# Designing a minibinder against a fungal glutathione S-transferase-like domain

The target is a glutathione S-transferase UstS-like C-terminal domain-containing protein from Hypocreales; the sequence may represent just one domain.

Target sequence: MDSYKIADILEEKHPEPSIPLNTPVQLKFRELLIPFMGALTPIYVPGVAQRLLGDESVDYFRTTRHKDLGMPLDDYGKQKAPGAFERAEPFALAITALLNETPSGPFFLGDSVSYTDIIWAAILLFFKRLGNDHYEEVLRRTGDAEAHVRLLDALSPWTGRDD

Starting minibinder, 92 residues: GVSLEDVMRLFEEFMGSRRLLRKILRRAERFRPRTPEFYEAIAEAILEEIEESDDPYALKIKFLIRVRELELVFGSAIDFIAFLIRLFRRSR

The site is mostly helical. It includes nonpolar target residues such as L10, I118, A122, F126 and W158, along with charged ones such as D2, E11, K13 and R129.

Every structure and outcome here comes from computation, with no affinity measured. Each candidate is built on the current lead, initially the starting design, and compared with it. Changes are always to the binder, and target residues are identified as such.

## The face of helix 4

Problem: What happens when K60→E and E69→M, both in helix 4, are made together?

Solution: The pair is predicted to diminish binding sharply. K60 originally forms a salt bridge with target E11 and hydrogen bonds to the backbone of target H14 and P17, while E69 pairs with target R129. The candidate has no reliable modelled placement, so its contacts cannot be read. Glutamate at 60 would plausibly repel target E11, but neither change is tested alone.

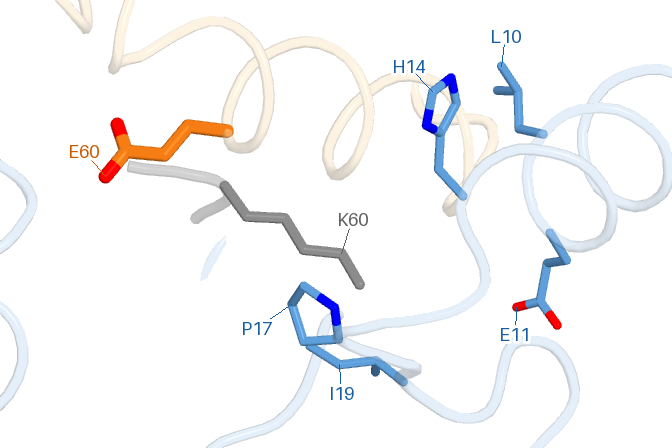
K60→E near target E11, H14 and P17, with the old side chain gray, the new one orange and target residues blue. Each close-up shows one of several predicted models, with close polar atoms joined by dashes; some don't hold up in repeat predictions, and the text doesn't count them.

Problem: How does I46→M in helix 3 fare alongside Y57→N in helix 4?

Solution: It scores about level with the current lead, which stays. M46 keeps the contact with target L10 and adds target I6. The smaller N57 still meets target P17 but gives up the tyrosine's contacts with target I19 and W158. Gains and losses may offset each other.

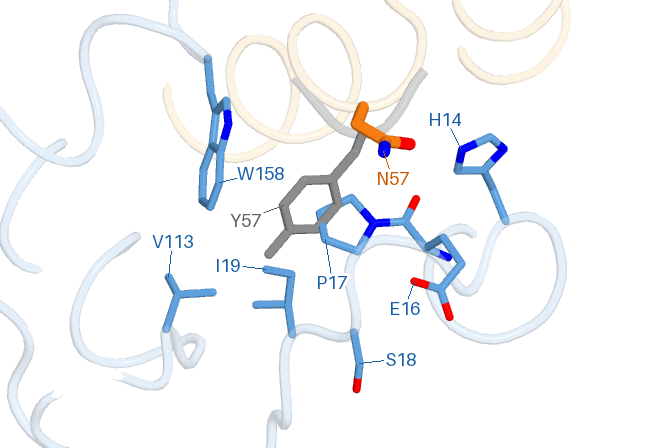
Y57→N with target P17, I19 and W158.

Problem: What follows from L64→A and V67→L, about a turn apart in helix 4?

Solution: This candidate is computed to be unfavorable and is set aside. L64 rests against target A7 and L10, whereas alanine meets only target I118. L67 keeps valine's contact with target S3 and extends to target I6. Shrinking residue 64 may leave a poorly filled nonpolar pocket, though the pair cannot establish that.

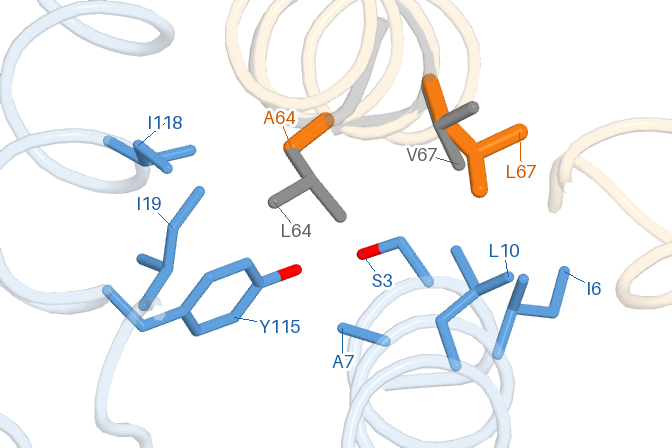
L64→A and V67→L among target S3, I6, A7, L10 and I118.

## The end of helix 4

Problem: What do G16→H in a loop and F74→I in helix 4 do?

Solution: Together they score below the current lead. Residue 16 has no consistent target contact in either form. F74 lies against target L53 and hydrogen bonds through its backbone to target R65, while isoleucine merely grazes that arginine. A β-branched side chain may fit poorly here, or replacing glycine may disturb the loop.

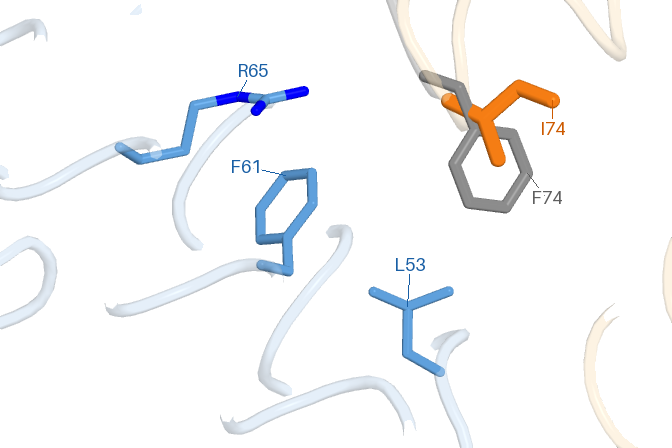
F74→I near target L53, F61 and R65.

Problem: And F74→H, accompanied by R18→E in helix 2?

Solution: Predicted binding is essentially unchanged, and the current lead stands. Residue 18 remains off the interface. H74 only brushes target L53 and R65, so lost packing at this position seems insufficient to explain the isoleucine result.

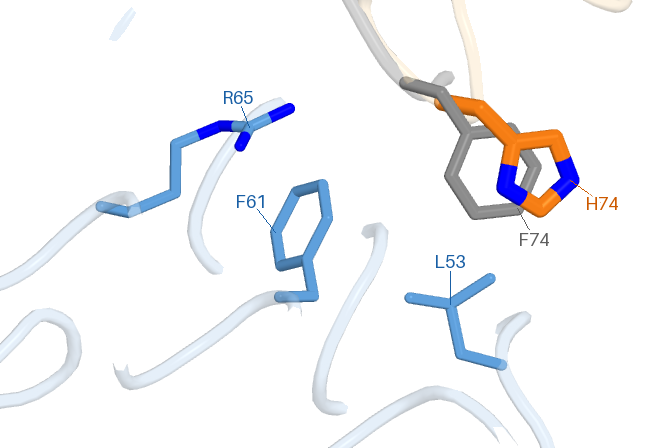
F74→H beside target L53, F61 and R65.

Problem: How does F74→Y compare when paired with V2→H near the binder's N-terminus?

Solution: The pair is computed to be neutral and is not kept. Y74 preserves the packing against target L53, without the backbone bond to target R65. Residue 2 loses its faint touch on target E56. Both tolerated replacements at 74 have flat rings, suggesting a shape preference, although the partner changes differ.

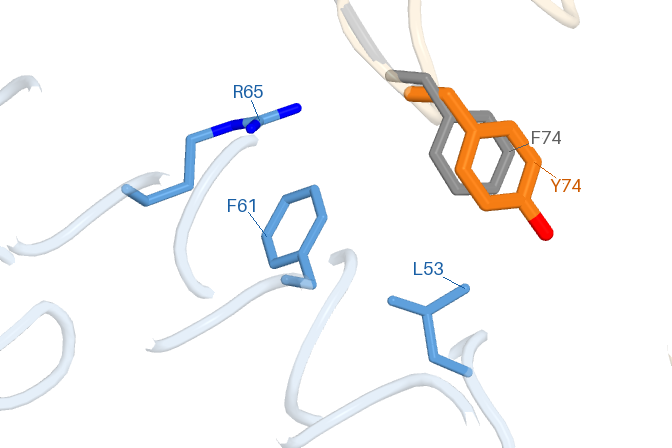
F74→Y with target L53, F61 and R65.

## Helix 1 and the target's N-terminus

Problem: What comes of D6→W in helix 1 with R34→N in a loop?

Solution: The candidate scores about the same as the current lead. D6 sits near another negative charge, target E56. Tryptophan removes that pairing and lies against target L53 and S57, while residue 34 stays out of contact. The apparently better chemistry brings no clear gain.

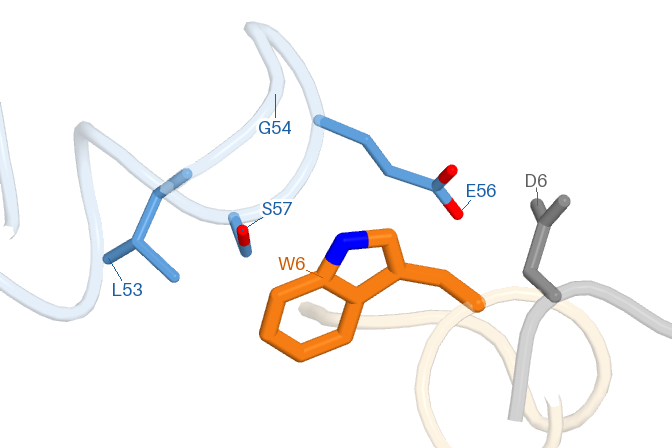
D6→W near target L53, E56 and S57.

Problem: What is the effect of E71→L in helix 4 plus I78→N in helix 5?

Solution: These changes are computed to be strongly unfavorable. Despite lying near the acidic target D2, E71 hydrogen bonds to the backbone of target M1, D2 and S3, and to the S3 side chain. Leucine can only pack against that serine. N78 still hydrogen bonds to target D2 but loses isoleucine's packing, and binder A77 loses its backbone bond there. Dismantling this polar network is a likely cause, with the blame undivided between the changes.

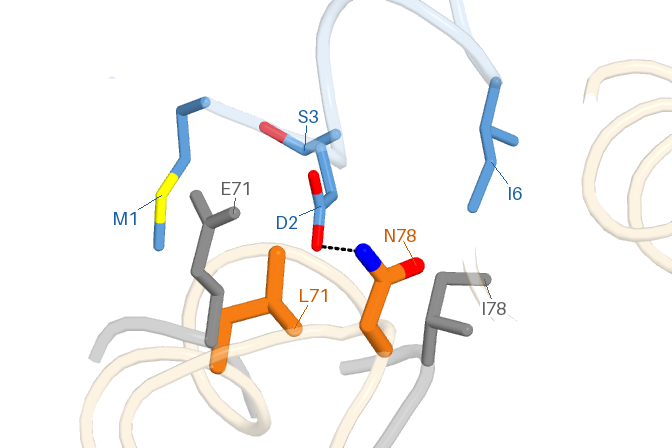
E71→L and I78→N around target M1, D2, S3 and I6.

Problem: Where does D6→S, combined with E51→R in helix 3, leave the design?

Solution: Predicted binding hardly moves, so neither change is retained. Serine replaces the like-charge pairing with a hydrogen bond to target E56. Residue 51 swaps a marginal contact with target H14 for one with target K13. Again, relieving the repulsion at position 6 seems to matter little.

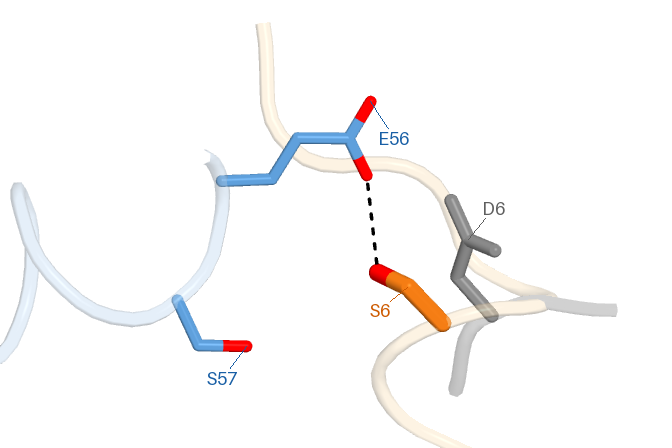
D6→S beside target E56 and S57.

## Charges around the core

Problem: How do E13→K in helix 1 and R68→M in helix 4 perform?

Solution: They score on a par with the current lead. Residue 13 trades its backbone bond with target R129 for hydrogen bonds to target L52 and R161. Methionine covers target I119 and A122 just as arginine does, suggesting that position 68 contributes mainly through its nonpolar length.

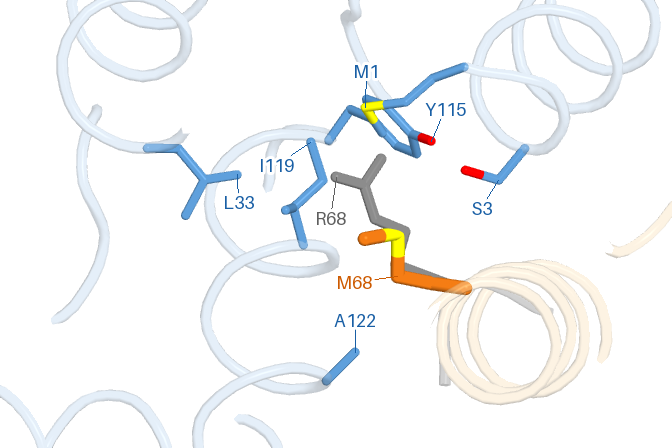
R68→M near target I119 and A122.

Problem: What about E69→D in helix 4 with I78→L in helix 5?

Solution: The computed effect is neutral, leaving the current lead in place. The shorter D69 loses packing on target A122 but forms salt bridges with both target R129 and R161. L78 retains its contacts with target D2 and adds target I6. Both changes preserve the chemical character of their positions, which may explain the tolerance.

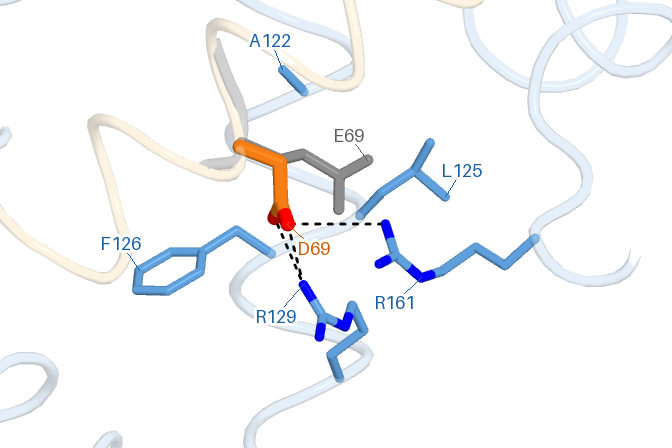
E69→D with target A122, R129 and R161.

Problem: What happens with two new acids, Y39→E in helix 3 and V73→E in helix 4?

Solution: The candidate scores roughly even with the current lead. Y39 packs against target D2 and K5, whereas glutamate only skims target K5 and I9. Residue 73 leaves target F126 for target V48 and L52 and gains a salt bridge with target R129, perhaps compensating.

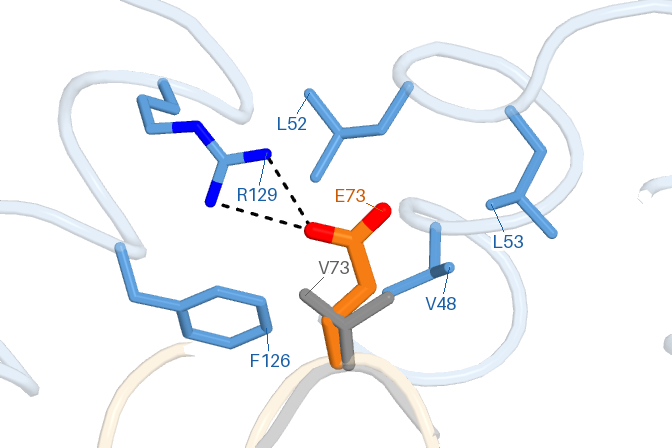
V73→E among target V48, L52, F126 and R129.

Problem: Does anything shift with D6→E in helix 1 and K62→R in helix 4?

Solution: Binding is predicted to stay much the same, and the current lead remains. E6 hydrogen bonds to target G54 and S57 while staying near target E56. R62 exchanges packing on target W158 for hydrogen bonds to the backbone of target W158 and G160, plus a salt bridge with target D162. Exposed polar contacts compete with water, which may limit their value.

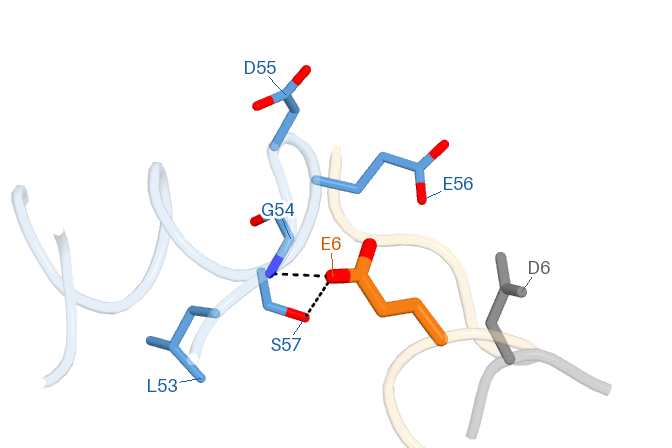
D6→E near target G54, E56 and S57.

## The flanks of the interface

Problem: What results from L47→A in helix 3 and F83→L in helix 5?

Solution: The pair is predicted to boost binding, and this candidate becomes the current lead. L47 contacts target K13 and H14, while alanine keeps only the histidine. Residue 83 loses its contact with target Y60, and binder S3 gains a hydrogen bond to target E56. Smaller side chains might let the helices settle more comfortably, but the contacts offer no clear explanation.

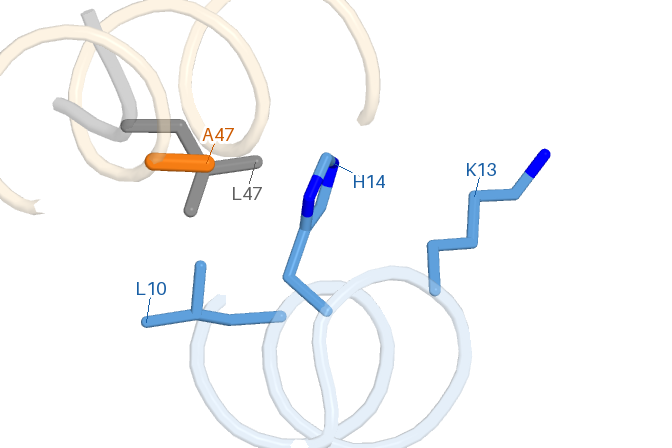
L47→A with target L10, K13 and H14.

Problem: With those changes in place, how does V2→M in the N-terminal loop fare alongside V67→L in helix 4?

Solution: It scores above the current lead and takes its place. V2 now lies against target Y60, and methionine adds target S57. L67 again reaches target I6 as well as S3. Both longer side chains plausibly bury more surface. Since V67→L also appears in the unfavorable candidate with L64→A, that alanine becomes the likelier culprit there.

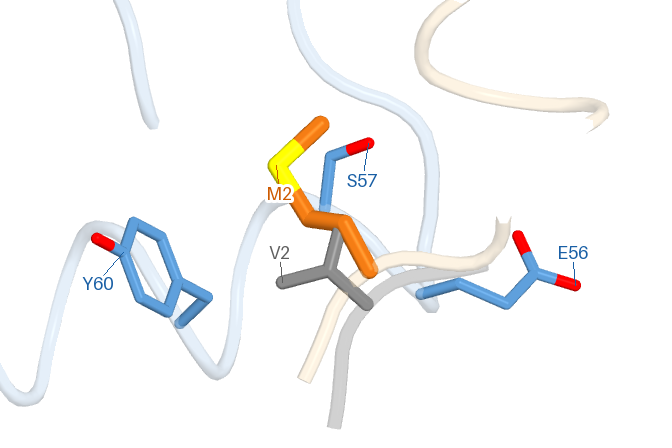
V2→M beside target E56, S57 and Y60.

## Along helix 4

Problem: What do Y57→W and E69→I, both in helix 4, contribute?

Solution: They are computed to make little difference and are not adopted. Tryptophan keeps target P17 and W158 and adds target I19 and V113. I69 still packs on target A122 but cannot pair with target R129. That salt bridge therefore looks dispensable, which points toward K60→E as the main trouble in the first candidate.

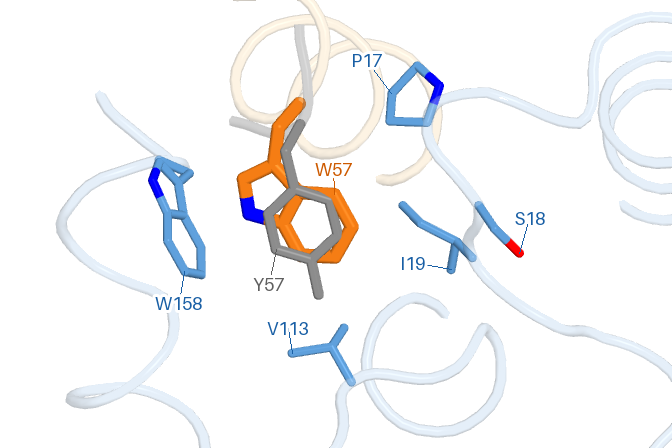
Y57→W among target P17, I19, V113 and W158.

Problem: How does helix 4 respond to L64→K and L72→R?

Solution: The candidate scores far below the current lead. Residue 64 goes from contacting target A7 and Y115 to target A7, L10 and I118, with a salt bridge to target E11. Residue 72 keeps target F126 but exchanges target I123 for M37. Burying charges among these nonpolar residues probably costs more than the salt bridge repays, and either change could dominate.

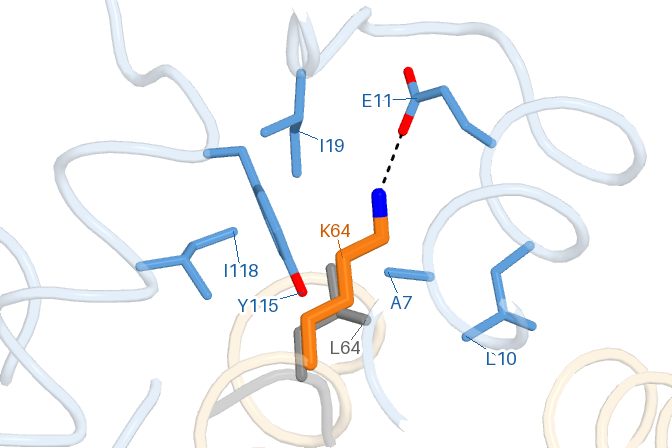
L64→K with target A7, L10, E11, Y115 and I118.

Problem: What is the outcome of L59→M and L72→V, also in helix 4?

Solution: Predicted binding holds about steady, so the current lead is retained. Residue 59, previously out of contact, now touches target D162. V72 keeps target F126 and meets target Y44 in place of I123. Position 72 appears to tolerate a smaller side chain that remains nonpolar.

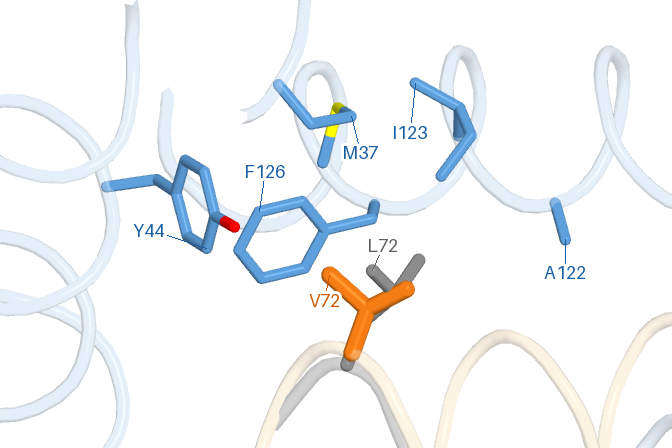
L72→V near target Y44, I123 and F126.

## The whole interface

The best design carries V2→M, L47→A, V67→L and F83→L. It scores far above the start, and its interface is predicted with confidence.

Final sequence: GMSLEDVMRLFEEFMGSRRLLRKILRRAERFRPRTPEFYEAIAEAIAEEIEESDDPYALKIKFLIRLRELELVFGSAIDFIALLIRLFRRSR

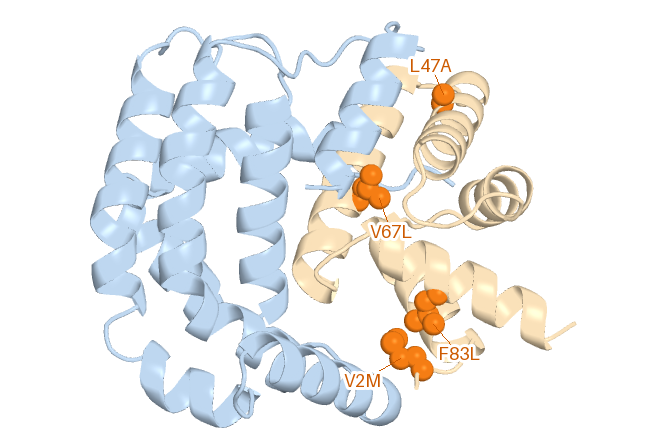
The final complex, with the target pale blue, the binder pale orange and side chains that differ from the start as orange spheres.

The predictions favor a binder whose helix 4 lays nonpolar side chains along the target: I61 and I65 around target I118, L64 at target A7, L67 at target I6, and leucine or valine at 72 against target F126. They also favor retaining two polar anchors, K60 by target E11 and E71 at the target's N-terminus, with a nonpolar residue at 78 and a ring at 74. On the flanks, they favor A47 together with L83, and M2 together with L67. Positions 6, 57, 68 and 69 appear permissive.

Since all changes come in pairs, individual preferences remain inferences. The predictions weigh against reversing the charge at 60, shrinking 64 to alanine, placing positive charges at both 64 and 72, and stripping the hydrogen bonds and packing around 71 and 78.